# Side-chain changes in a nanobody designed against a DUF4087 domain-containing protein

Target sequence: MATSRPTAPQPPVQPQSPPQPIAQTSTSFETRCGWFSNPTPGNISLYDADREWIIGVQGGHQVATDWDWPNFAPDQWVVTNVGSYGYGCACMDVRTNPATGTINDIRNVRAQAIAICQQDPALNRWANLFP

Starting nanobody sequence: QVQLQESGGGLVQAGGSLRLSCAASRSISSFFAVNWYRQPPGMQRELVATIDFIGYIEYADSVKGRFTISRDRARNTVYLQMNSLKPEDTGVYYCNAESPFGRSPDDYDYWGQGTQVTVSS

The target is a bacterial DUF4087 domain-containing protein, possibly a single domain of it. The site consists mostly of loops and includes aromatic residues (Trp67, Trp69, Phe72, Trp77, Tyr85), an acidic pair (Asp66, Asp68) and small residues such as Gly42 and Ser84. Every structure and every effect on binding described here is a computational prediction, not a measurement.

The binder is a 121-residue VHH, and both chains are numbered sequentially. At the start, its CDR1 reaches target Asp66, Trp69 and Tyr85, CDR2 lies against Trp77 and Ser84, and CDR3 meets Gly42, Gln62 and Trp67. Each mutant is built on and compared with the parent sequence, meaning the best design up to that point.

## Val34 to Met, Tyr108 to Phe and Asp109 to His

When Val34 to Met, Tyr108 to Phe and Asp109 to His are applied together, binding is predicted to strengthen. In CDR3, Phe108 rests on target Gly42 as the tyrosine did, while binder positions 34 and 109 make no steady contact before or after. Elsewhere, binder Ser30 gains hydrogen bonds to target Asp68 and the Trp69 backbone, Ile54 reaches target Pro74, and Phe32 leaves target Ser84. No single change can be credited, and all three are carried forward.

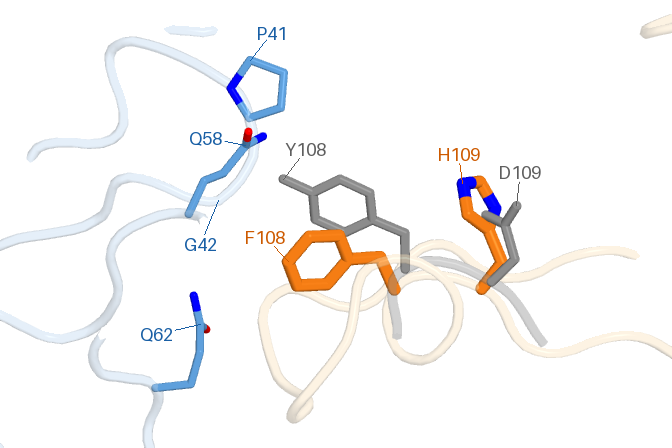
Tyr108 to Phe and Asp109 to His, with old side chains gray, new ones orange, and target Pro41, Gly42, Gln58 and Gln62 blue. The close-ups each come from a single predicted structure, whose polar contacts are dashed; a bond that most other predictions lack is treated as absent in the text.

## Phe53 to Leu

In silico, Phe53 to Leu should lower affinity. The CDR2 phenylalanine lies against target Trp69, Phe72 and Trp77. Leucine retains only Trp69 from this group, although it adds a backbone hydrogen bond with target Ser84. A broad ring probably covers the aromatic cluster better than a smaller aliphatic group, and Phe53 stays.

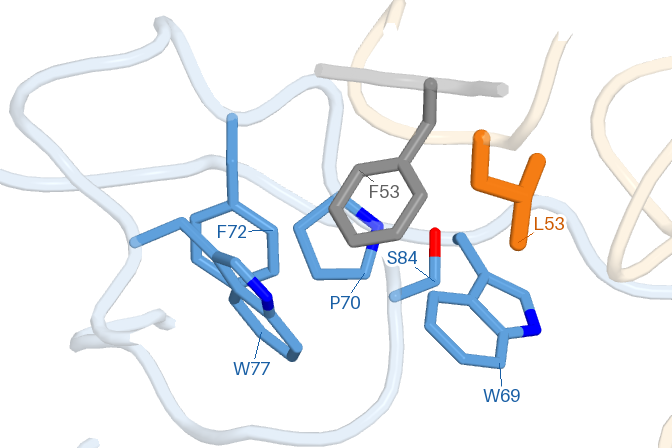
Phe53 to Leu beside target Trp69, Phe72, Trp77 and Ser84.

## Pro100 to Met

Taken alone, the Pro100 to Met mutant is expected to bind less tightly than the parent sequence. This CDR3 proline sits against target Trp67 and Trp69, whereas methionine trades Trp67 for Ile44 and Tyr85. The longer reach may not repay the loss of that tryptophan contact or of proline's rigidity, and the change is dropped.

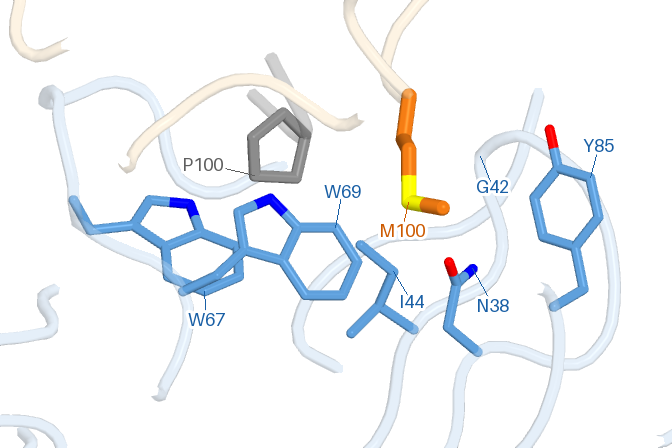
Pro100 to Met among target Ile44, Trp67, Trp69 and Tyr85.

## Arg26 to Tyr

When Arg26 to Tyr is applied, modelled binding weakens. The CDR1 arginine forms salt bridges with target Asp66 and Asp68, while tyrosine only touches and hydrogen-bonds to Asp68. A positive charge seems the better match for this acidic pair, and Arg26 is retained.

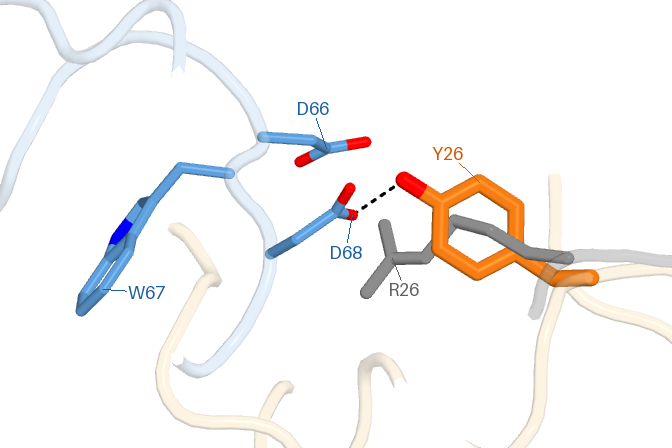
Arg26 to Tyr near target Asp66, Trp67 and Asp68.

## Ser30 to Arg, Ile57 to Thr and His109 to Tyr

In silico, combining Ser30 to Arg, Ile57 to Thr and His109 to Tyr should reduce affinity. In CDR1, Arg30 gains a salt bridge with target Asp66 but gives up the serine's hydrogen bonds to Asp68 and the Trp69 backbone. The pose shifts, and binder Ile54 leaves target Pro74. Binder positions 57 and 109 have no steady contact in either form, which points to Arg30 without isolating it. None of the changes is kept.

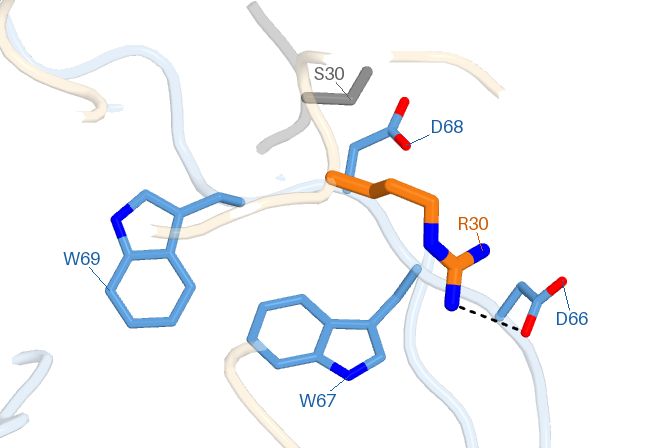
Ser30 to Arg alongside target Asp66, Trp67, Asp68 and Trp69.

## Ile54 to Tyr

On its own, the Ile54 to Tyr mutant is predicted to bind far less tightly than the parent sequence. The CDR2 isoleucine fits against target Pro74, Trp77 and Ser84, but with tyrosine the nanobody cannot be placed reliably. The ring may be too bulky for this space, and the change is discarded.

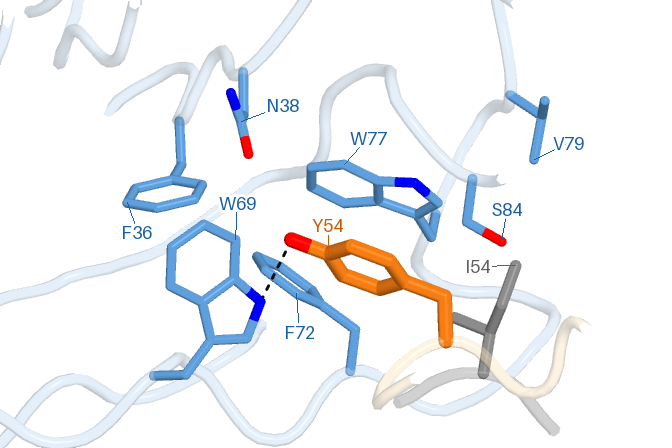
Ile54 to Tyr with target Trp69, Phe72, Trp77, Val79 and Ser84.

## Ser29 to Met

When Ser29 to Met is applied, binding is expected to weaken greatly. The CDR1 serine only grazes target Trp69 and Asn71, and the mutant has no dependable bound arrangement. Such light contacts do not explain the loss, although the loop may need a small residue here. Ser29 stays.

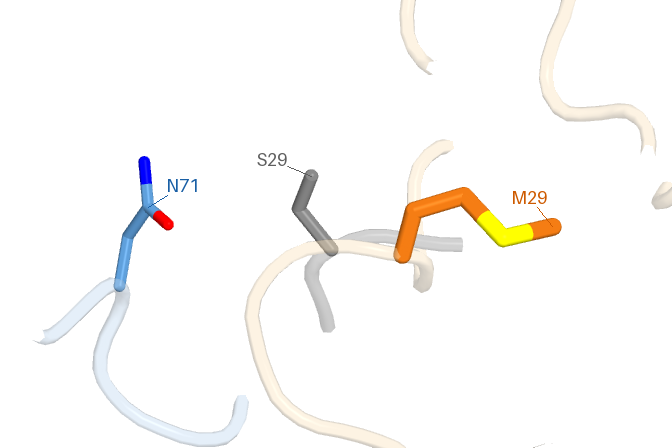
Ser29 to Met, laid onto the pose of the parent sequence, near target Asn71.

## Phe31 to Arg

In silico, Phe31 to Arg should lower affinity sharply. The phenylalanine makes only marginal contact with target Trp69, yet the mutant's position on the target becomes uncertain. One possibility is that the ring supports the shape of CDR1 in a way that a flexible, charged side chain cannot. The change is not kept.

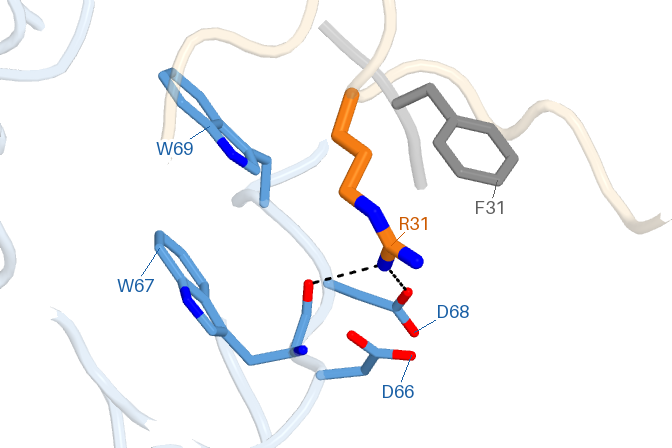
Phe31 to Arg near target Asp66, Trp67, Asp68 and Trp69.

## Arg26 to Ser, Phe32 to Tyr and Arg103 to Phe

The mutant carrying Arg26 to Ser, Phe32 to Tyr and Arg103 to Phe is predicted to bind much less tightly than the parent sequence. Binder Ser26 loses the salt bridges to target Asp66 and Asp68. Also in CDR1, Tyr32 keeps target Tyr85 and hydrogen-bonds to the Ser84 backbone, but leaves Trp69. CDR3 position 103 stays peripheral, brushing target Gly59 instead of Ala64. The lost charge pairing plausibly contributes, as with Arg26 to Tyr, but the effects cannot be separated. The set is dropped.

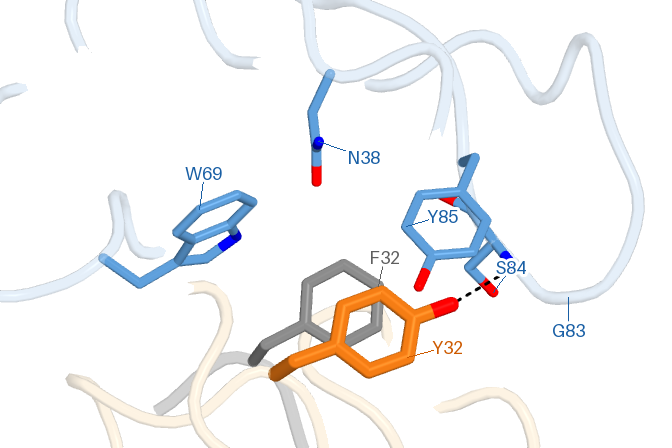
Phe32 to Tyr beside target Trp69, Gly83, Ser84 and Tyr85.

## Ile54 to Val

When Ile54 to Val is applied, computed binding weakens greatly. Valine still meets target Trp77 but loses Pro74 and Ser84, and binder Ser30 loses its hydrogen bond to target Asp68. Since both a larger and a smaller side chain fare poorly, the position appears to need a close fit. Ile54 stays.

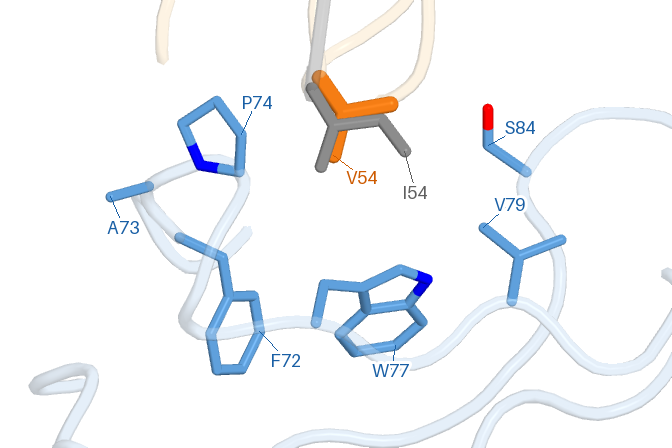
Ile54 to Val with target Phe72, Pro74, Trp77 and Ser84.

## Asp52 to Arg

In silico, Asp52 to Arg should cause a large fall in affinity. The CDR2 aspartate hydrogen-bonds to target Ser84, whereas arginine lies against Gly83, and binder Ile54 loses target Pro74. A short hydrogen-bond acceptor probably suits this spot better than a long cation, and Asp52 is retained.

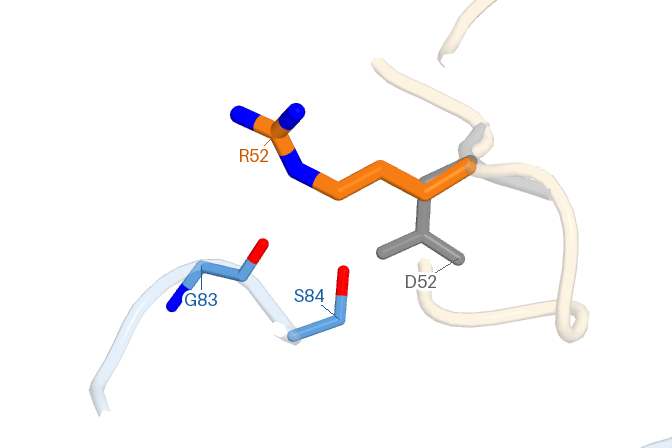
Asp52 to Arg next to target Gly83 and Ser84.

## Arg26 to Met, Pro100 to Ala and Gly102 to Asn

Taken together, Arg26 to Met, Pro100 to Ala and Gly102 to Asn are expected to give much looser binding than the parent sequence. Binder Met26 touches target Asp66 but cannot form salt bridges, and Ala100 keeps target Trp69 while losing Trp67. In CDR3, Asn102 gains a backbone hydrogen bond with target Gln62, and Arg103 a salt bridge with target Asp66, apparently without compensating. The result agrees with the single changes at positions 26 and 100, though each share is unknown. Nothing is carried forward.

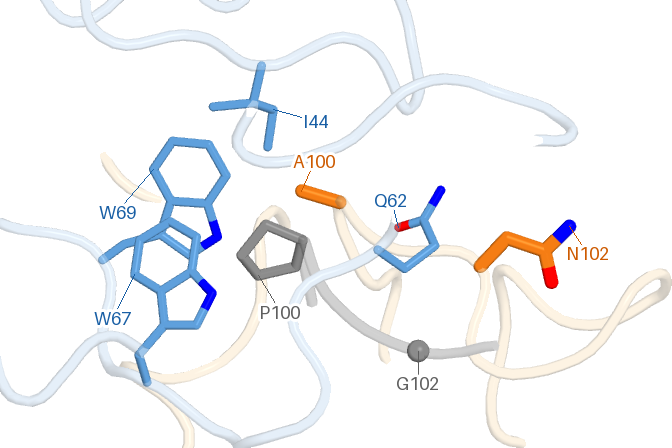
Pro100 to Ala and Gly102 to Asn with target Ile44, Gln62, Trp67 and Trp69.

## Gly102 to Leu

When Gly102 to Leu is applied, predicted binding stays about the same. Glycine skims target Gln62 and Val63, while leucine settles against Gly42 and Gln62. However, binder Phe101 leaves target Trp67, and Ser30 loses its hydrogen bond to target Asp68. Gains and losses may cancel, and the parent sequence keeps Gly102.

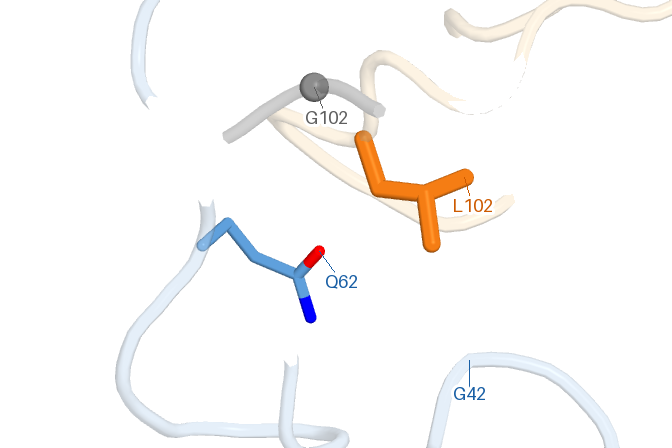
Gly102 to Leu beside target Gly42 and Gln62.

## Tyr56 to Lys

In silico, Tyr56 to Lys should raise affinity. Direct contact at this CDR2 position remains slight, with target Ser84 before and with Gly83 and Ser84 after. Elsewhere, binder Phe32 regains target Ser84, while Pro100 and Gly102 form backbone hydrogen bonds with target Gly42 and Gln62, respectively. The benefit may therefore be indirect. Lys56 joins the parent sequence.

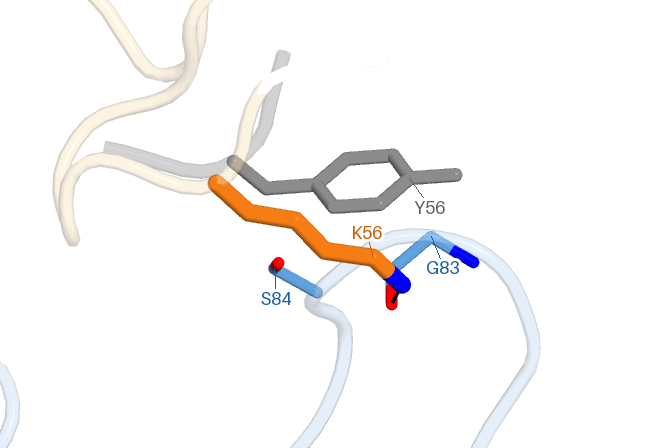
Tyr56 to Lys near target Gly83 and Ser84.

## Glu98 to Lys

Taken alone, the Glu98 to Lys mutant is predicted to bind more tightly than the parent sequence. The CDR3 glutamate hardly reaches target Tyr85, whereas lysine hydrogen-bonds to it, perhaps helped by its greater length. CDR1 contacts also rearrange: Ser30 releases target Asp68 and Trp69, Ser27 and Ser29 engage target Asp68, and Arg26 lies against target Asp66. Lys98 is carried forward.

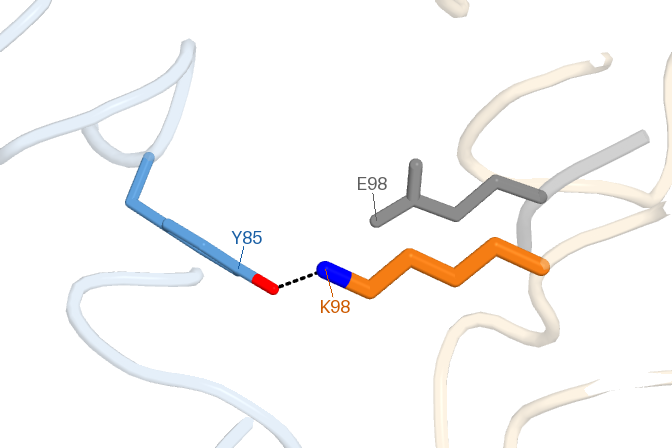
Glu98 to Lys beside target Tyr85.

## Ser29 to Lys, Arg103 to Leu and Phe108 to Pro

When Ser29 to Lys, Arg103 to Leu and Phe108 to Pro are applied, binding is predicted to weaken greatly. Binder Lys29 loses the serine's contact with target Asp68 and its backbone hydrogen bond with Trp69, and Pro108 no longer covers target Pro41 and Gly42. Binder Ser27 and Phe31 also lose hydrogen bonds. Gains such as Leu103 against target Gln62 seem insufficient to offset losses in both CDR1 and CDR3, although no single change is isolated. The set is discarded.

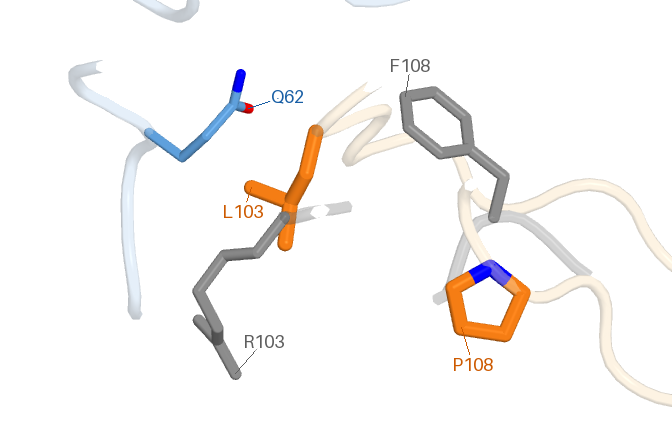
Arg103 to Leu and Phe108 to Pro near target Gln62, with the old binder laid onto the new pose.

## The final design and what the target favors

Best sequence: QVQLQESGGGLVQAGGSLRLSCAASRSISSFFAMNWYRQPPGMQRELVATIDFIGKIEYADSVKGRFTISRDRARNTVYLQMNSLKPEDTGVYYCNAKSPFGRSPDDFHYWGQGTQVTVSS

This design carries Val34 to Met, Tyr56 to Lys, Glu98 to Lys, Tyr108 to Phe and Asp109 to His. Its interface is modelled with confidence, and it is predicted to bind far better than the starting nanobody.

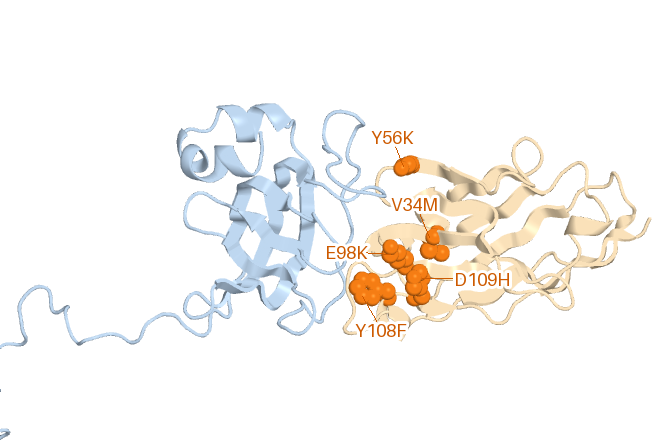
The final complex, with the target pale blue, the binder pale orange and side chains that differ from the start as orange spheres.

The predictions favor closely fitted hydrophobic side chains over the target's aromatic surface. Binder Phe53 and Ile54 cover target Phe72, Trp77 and Ser84, with a ring preferred at 53 and isoleucine over valine or tyrosine at 54. Proline is favored at binder position 100, against target Trp67. Binder Phe32 meets target Tyr85, Phe101 lies among target Ile44, Ile55 and Trp67, and Phe108 covers target Pro41 and Gly42, although none of these is tested alone.

Around this core, the predictions favor a cationic Arg26 facing target Asp66, a short acceptor at Asp52 for target Ser84, Lys98 reaching target Tyr85, and lysine at the lightly engaged position 56. They also favor keeping the small Ser29 and aromatic Phe31, which make backbone hydrogen bonds with target Trp69. Changes to avoid are removing the charge at binder position 26, reversing it at 52, shrinking 53, resizing 54, replacing Pro100, and putting long, flexible side chains at 29 or 31, even where contact with the target looks slight.